User: The target is an N-acetyltransferase domain-containing protein: MIRKIKETDYPRLIEIWESAVLNTHDFLKEEDFLYYKKQLPVYFQYVTLVGFEQEGILAGFMGIAEENLEMLFVDNEYRGTGIGKKLIAYATANLHVTKVDVNEQNTQAVGFYKYMGFNIVRRSELDGEGKEYPILHMQL

The starting nanobody is: QLQLVESGGGLVQAGGSMRLSCAASRNIIYYIMGWHRQAPGKQRELVAKIFGDITDYADSVKGRFTISRDNTKNTVYLQMNSLKVEDTAVYYCAARRFFNSGAYWGQGTQVTVSS

Structure prediction before any mutation:
């Protein structure tokens, strides 16, 4: 079920990310999507990666740095099966995660983190690149 | 949280060089670090950013400016060469995590390029 990620998994992680983002992030401009996609393999080297495997197939993954959930993505075909909840429960219980930042426009993700017990503590009007993607900073 | 302090700004003649430093209060290895600038009456704009060994530059500074980092000192540098009057601005250091955070910003340091 939950396992460590190996570098040989990276192509599948990118597929999961693409699946999740293309179906849930309509607000994201194409140039930003391509920028993030290009940087993923480098970013993967700097976070702790944990995957959720179902019947030999990675269906979701998360990336953690310090107390922060840096990323959480579930393949669109596996949505609604509780994978995100299981990953978050693992992160909070075993990896000391207490914080997550989420795009305000991703209302489904905001609702999910509130359901998991996170509270909004700060809002940034611009994202870290100075682009108009407001960020909600959430903590347990 | 993360605090950023810029230094190294000042007055320089056109064609000259200057190096800015940004000291962070803790480990920056997980952050995309960047330099932005804001000239009077203009919006703040990205100058350069670095994550790991990957750098990116605004077209207006390519070939003249170089961003670098020293993770053991939690410090980011901006080497500015062949300075032009239009490079005059307040320069801000920024740090953010990859997808999910707003930026942490320094107080800014003034760079003035005289003709």
């Amino acid at each position: 079920m939950i396992r460590k990620i190996k570098e040989t998994d990276y192509p599948r992680l990118i597929e999961i990310w693409e699946s999740a983002v293309l179906n849930t992030h309509d607000f994201l401009k194409e140039e930003d999507f391509l920028y993030y996609k290009k940087q993923l393999p480098v970013y993967f080297q700097y976070v702790t990666l944990v995957g959720f495997e179902q019947e030999g197939i990675l269906a979701g993954f998360m990336g953690i740095a310090e107390e922060n959930l840096e990323m959480l993505f579930v393949d669109n075909e596996y949505r609604g099966t509780g994978i995100g909840k299981k990953l978050i429960a693992y992160a909070t219980a075993n990896l000391h995660v207490t914080k997550v930042d989420v795009n305000e426009q991703n209302t489904q993700a905001v609702g999910f983190y509130k359901y998991m017990g996170f509270n909004i503590v700060r809002r940034s009007e611009l994202d870290g690149e100075g682009k108009e993607y407001p960020i909600l900073h959430m903590q347990l | 949280q993360l605090q950023l302090v810029e230094s190294g700004g000042g007055l320089v003649q056109a064609g000259g060089s200057m190096r800015l430093s940004c000291a962070a209060s803790r480990n920056i290895i997980y952050y995309i670090m960047g330099w932005h600038r804001q000239a009077p009456g203009k919006q703040r704009e990205l100058v350069a950013k670095i994550f790991g060994d990957i750098t990116d530059y605004a077209d207006s500074v390519k070939g003249r400016f170089t961003i670098s980092r020293d993770n053991t000192k939690n410090t980011v540098y901006l080497q500015m060469n062949s300075l032009k009057v239009e490079d005059t601005a307040v320069y801000y250091c920024a740090a953010r995590r990859f997808f999910n955070s707003g930026a942490y910003w320094g107080q800014g340091t003034q760079v003035t390029v005289s003709s």

Where does it sit?

Advisor: All structures and outcomes here are computed predictions, not measurements. Numbering runs sequentially along each chain, not by an antibody scheme.

The binder's CDR2 and CDR3 loops meet a largely hydrophobic target surface that includes Y36, V42, Y43, M71 and F73, while CDR1 lies against target Y46. Nearby are the target's acidic E66, E70 and D101, and its D127–E129 loop.

User: For the first trial, can I order I54R without worrying about losing binding?

Advisor: No, predicted binding drops. In CDR2, I54 rests against target Q39 and V42, and with arginine the binder cannot be placed reliably. A long, charged side chain probably suits the valine contact poorly.

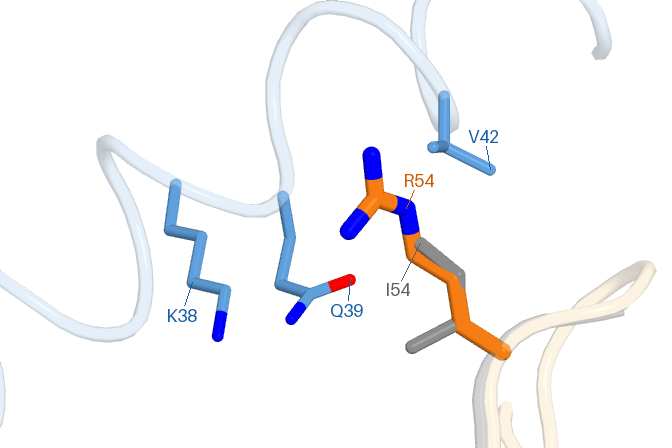
I54R overlaid on the earlier pose near target K38, Q39 and V42, with the old side chain gray, the new orange and target residues blue. Throughout, dashed lines are the polar contacts of just the one model drawn; a bond that most other predictions lack is treated as absent in the text.

User: Is R97K likely to make the binder stickier?

Advisor: No, it is predicted to be less sticky. R97 in CDR3 forms salt bridges with target E66 and E70, whereas the lysine variant has no dependable pose. The charge is unchanged, so arginine's reach and broad, hydrogen-bonding tip may matter.

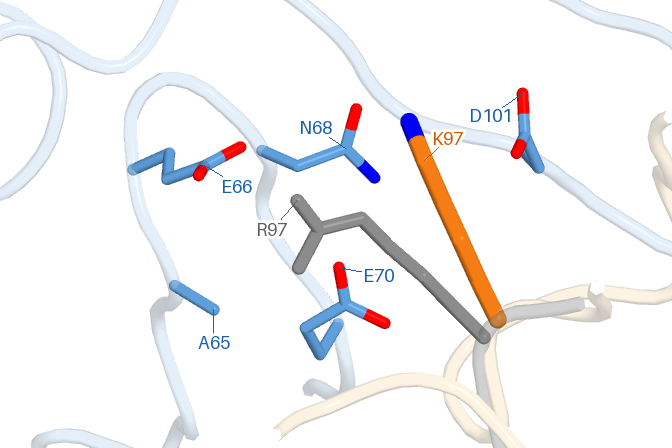
R97K overlaid on the earlier pose, near target E66, N68 and E70.

User: Does the R96G variant lose affinity?

Advisor: No, predicted affinity is about the same. Glycine gives up this CDR3 arginine's salt bridge with target E129 and hydrogen bond to the target G128 backbone. New contacts, including binder I32 against target E129, may compensate. The starting design remains the best so far.

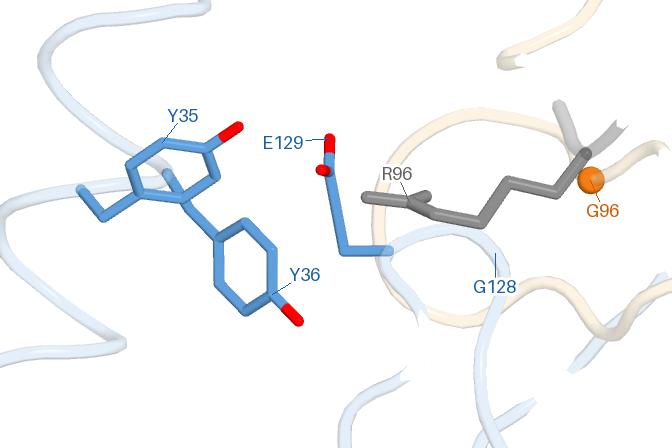
R96G beside target Y36, G128 and E129.

User: Does I29Q+Y30R compromise recognition of the target?

Advisor: No, predicted recognition improves. In CDR1, Q29 lies against target Y46 as isoleucine does. R30 keeps tyrosine's contacts with target Y46 and A65 and adds salt bridges to E66 and E70. Elsewhere, binder R97 trades target E66 for D101. Better charge matching is a plausible cause, though neither edit is tested alone. Both carry forward in the best design so far.

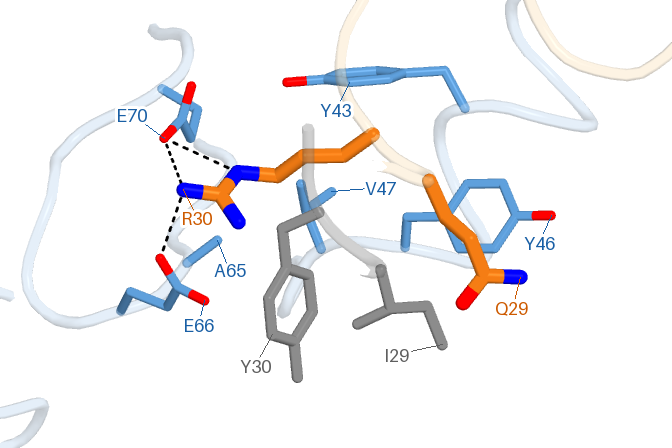
I29Q+Y30R among target Y46, A65, E66 and E70.

User: Sort R26Y+Y31L into a bin: stronger binder, weaker binder, or no change.

Advisor: Much weaker, by prediction. In CDR1, R26 forms a salt bridge with target E66, which binder Y31 only grazes. The variant has no reliable placement. Losing the charge pair may hurt, but the edits' effects cannot be separated.

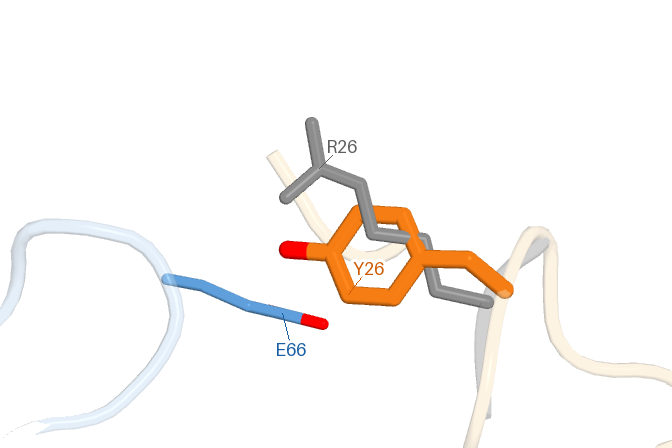
R26Y overlaid on the earlier pose, beside target E66.

User: Can I order I32V+F99Y and expect to keep binding?

Advisor: No, predicted binding falls sharply. I32 in CDR1 only brushes target Y35 and Y36, while F99 in CDR3 nestles among target W17, L40, Y43, M71 and F73. The variant's pose is uncertain. Burying a hydroxyl there could be costly, though the smaller valine may also contribute.

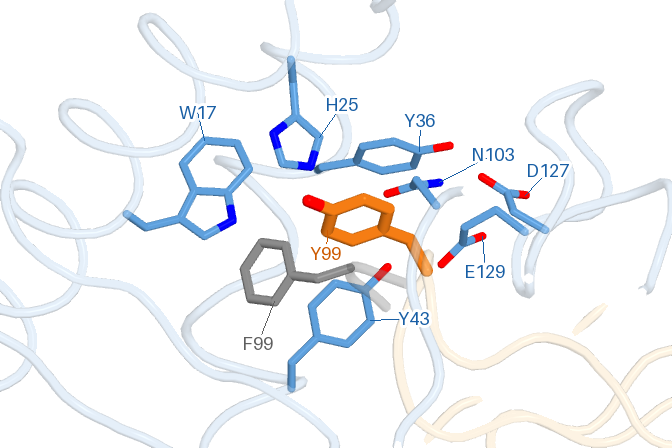
F99Y with target W17, H25, Y36 and Y43.

User: Is F51M+R96T likely to make it stickier?

Advisor: No, it is expected to be less sticky. F51 in CDR2 covers target Q39, V42 and Y43, but methionine retains only V42. Binder T96 loses arginine's bonds to target Y36 and E129. The binder also shifts, drawing Q29 and R30 off target Y46. The earlier tolerance of R96G points toward the lost ring, but that is on a different background and does not isolate F51M.

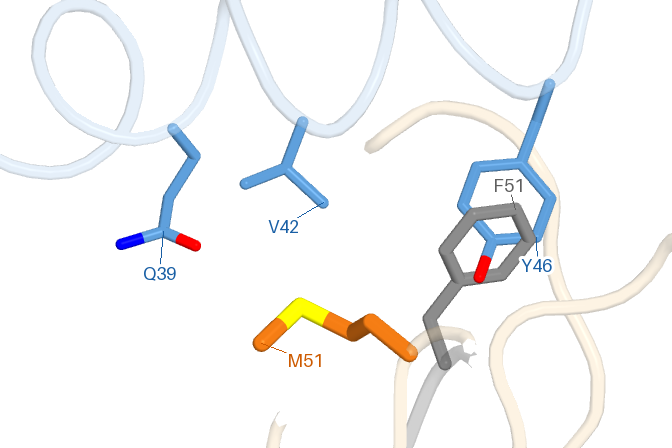
F51M near target Q39, V42 and Y46, with the old binder overlaid on the new pose.

User: Does the Y31R variant lose affinity?

Advisor: Yes, predicted affinity falls. Tyrosine scarcely reaches target E66, and arginine finds no lasting partner, so the local contacts explain little. Neighboring binder R26 and R30 lose salt bridges to target E66 and E70, respectively, suggesting that Y31 helps arrange CDR1.

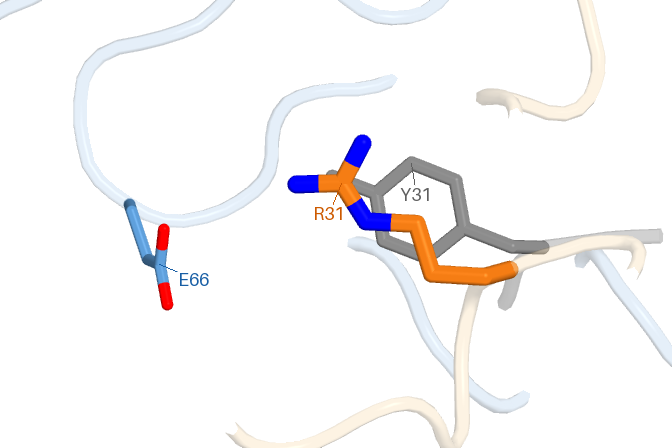
Y31R near target E66.

User: Does F98W+S101G compromise recognition?

Advisor: Yes, predicted recognition suffers. In CDR3, tryptophan keeps phenylalanine's contacts with target Y36, Q39 and Y43 and extends to W17, L40 and M71. However, binder F99 loses target L40 and Y43, and G101 lacks serine's backbone hydrogen bond to target G128. The larger ring may crowd its neighbor, or glycine may loosen the loop.

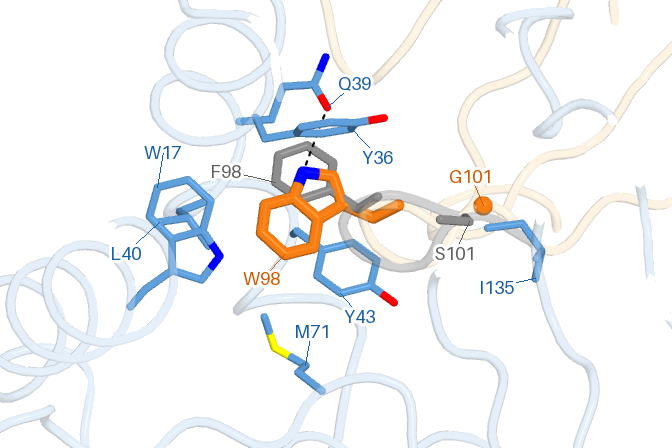
F98W+S101G with target W17, Y36, Q39, Y43 and I135.

User: Which bin does G102K fall into: stronger, weaker or unchanged?

Advisor: It is predicted to be far weaker. G102 in CDR3 lightly touches target D101, G128 and I135, and no convincing pose emerges with lysine. Despite the nearby acid, there may be no room for a long side chain, or the loop may need glycine's flexibility.

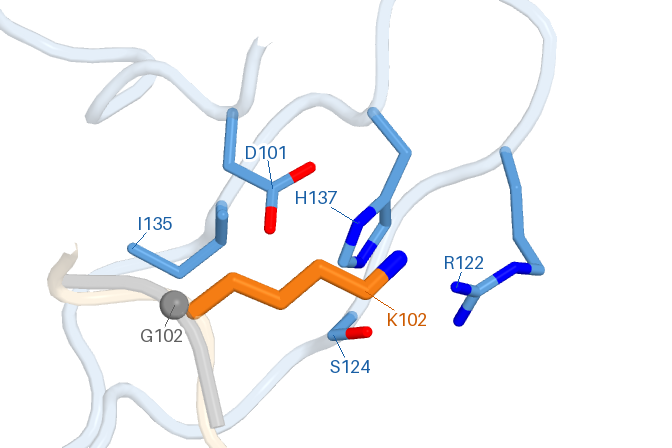
G102K overlaid on the earlier pose, near target D101, R122, I135 and H137.

User: Can I order S101F without risking binding?

Advisor: Yes, binding is predicted to improve greatly. Serine makes a backbone hydrogen bond with target G128, whereas phenylalanine lies against the target's strand residues D101, V102 and I135. The ring probably buries surface that serine cannot cover. Binder F98 also gains a backbone hydrogen bond to target Y36. S101F joins I29Q+Y30R in the best design so far.

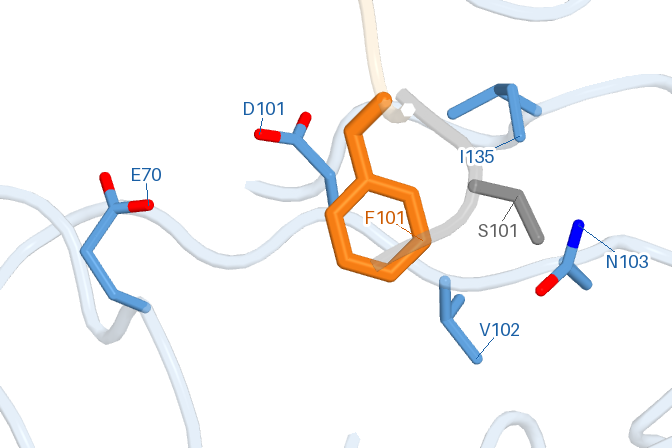
S101F beside target D101, V102 and I135.

User: Would N100L make the binder stickier?

Advisor: No, its predicted grip weakens. N100 in CDR3 hydrogen-bonds to target D127 and the backbone of G128 and E129. Leucine's side chain cannot make such bonds, and in a shifted pose it lies against target D101, V102 and I135 instead. That packing apparently does not repay the lost polar network.

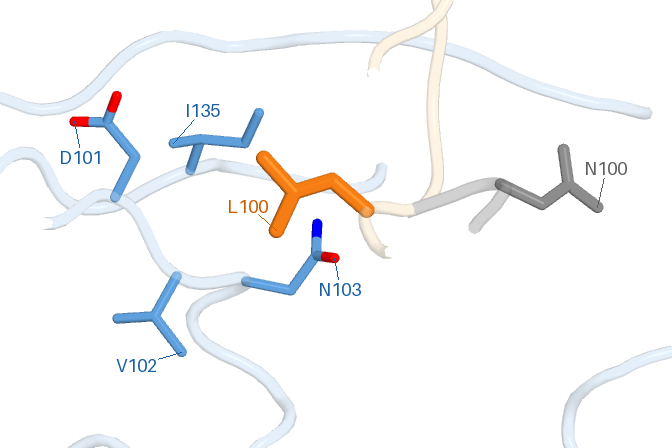
N100L near target D101, V102 and I135, with the old binder overlaid on the new pose.

User: Does the R97W variant lose affinity?

Advisor: Yes, the predicted loss is large. R97 now forms salt bridges with target E70 and D101. Tryptophan touches both and hydrogen-bonds to E70, but carries no charge, and the binder shifts. Together with R97K, this suggests the site favors both arginine's charge and its shape.

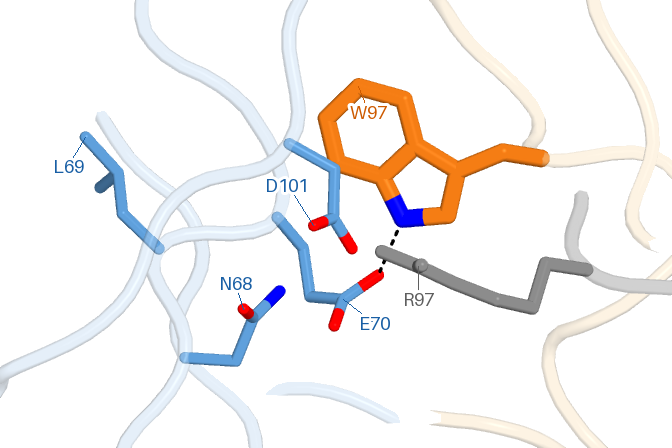
R97W among target N68, E70 and D101.

User: Does F98L compromise recognition?

Advisor: Yes, severely in the prediction. Leucine still meets target Y36, Q39 and Y43, but loses L40 and the backbone hydrogen bond to Y36. Binder N100 also loses hydrogen bonds to target D127 and G128. Phenylalanine may have the size needed to seat CDR3, which also fits the setback in the variant containing F98W.

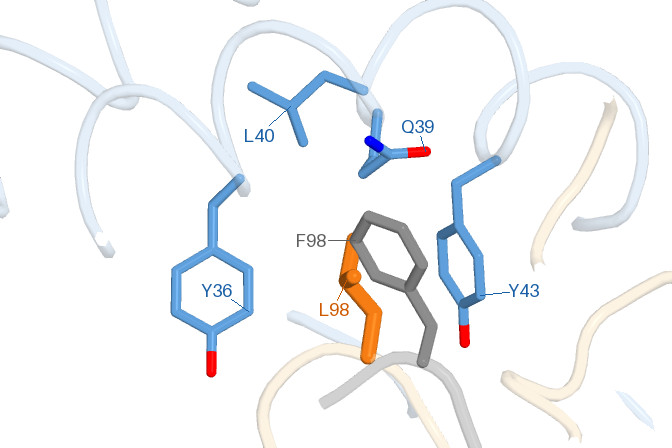
F98L among target Y36, Q39, L40 and Y43.

User: How would you sort F99Y+F101H: stronger, weaker or unchanged?

Advisor: Far weaker, as modelled. Binder F99 contacts target Y36, Y43, M71 and F73, and binder F101 covers target D101, V102 and I135. The variant cannot be positioned with confidence. Both rings become more polar, which may make them harder to bury. Both variants containing F99Y fare poorly, but each has a second edit.

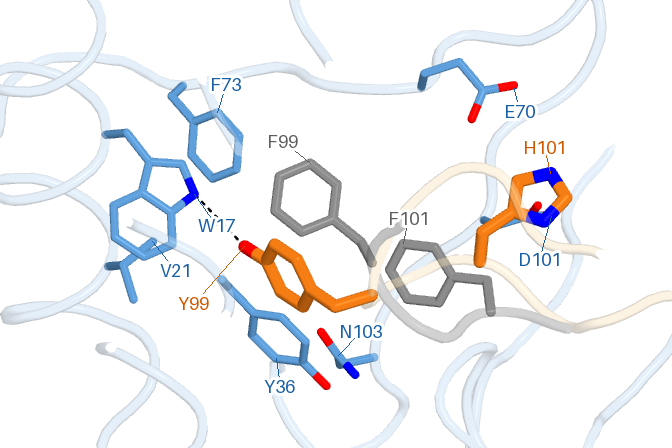
F99Y+F101H with target W17, Y36, F73 and D101.

User: Can I order F101S+A103Q without worrying about binding?

Advisor: No, expected binding drops steeply. The edits remove the ring lying on target V102 and I135 and enlarge a CDR3 alanine that touches target G128, leaving no trustworthy pose. Undoing S101F probably costs much, while glutamine's share is unknown.

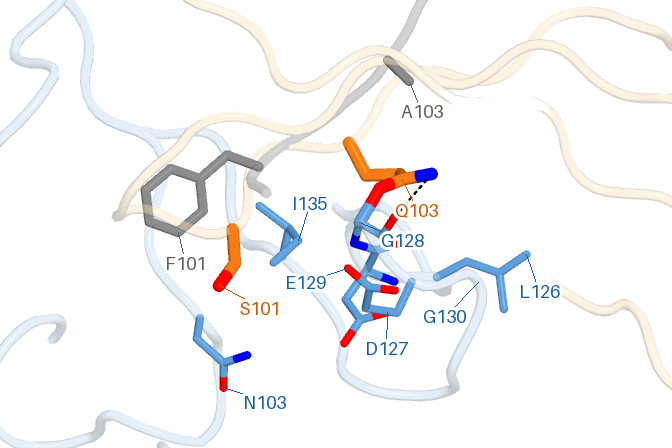
F101S+A103Q near target D127, G128, E129 and I135.

User: Which design is best overall?

Advisor: I29Q+Y30R+S101F has a confidently modelled interface and is predicted to bind far better than the start: QLQLVESGGGLVQAGGSMRLSCAASRNIQRYIMGWHRQAPGKQRELVAKIFGDITDYADSVKGRFTISRDNTKNTVYLQMNSLKVEDTAVYYCAARRFFNFGAYWGQGTQVTVSS

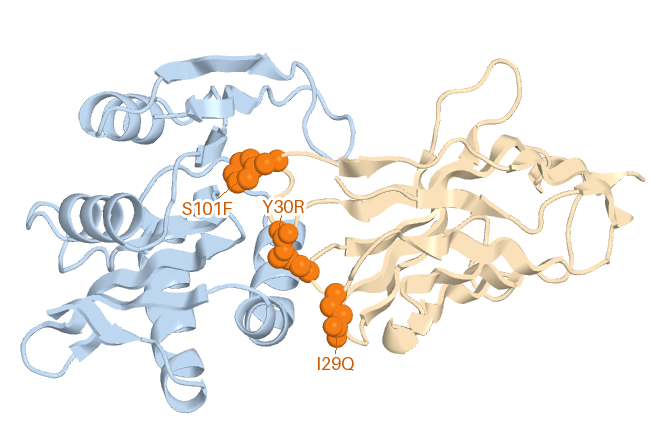
The final complex, with the target pale blue, the binder pale orange and the I29Q+Y30R+S101F side chains as orange spheres.

User: What does this target want from a binder?

Advisor: The predictions favor a CDR3 with phenylalanines at 98 and 99 against the surface around target Y36 and Y43, and another at 101 over target V102 and I135. Between them, a polar asparagine at 100 suits the target's D127–E129 loop. Arginines at binder 26, 30 and 97 match the acidic patch of target E66, E70 and D101. Binder Q29 meets target Y46, and hydrophobic F51 and I54 cover the helix around target Q39.

They disfavor resizing F98, making the CDR3 rings more polar, putting leucine at 100 or replacing R97, even with lysine, though some of that evidence comes from paired edits. Positive charge seems useful only where it fits and finds a partner: adding it at binder 31, 54 or 102 lowers predicted binding, and even R96, with its salt bridge, appears dispensable in the starting design.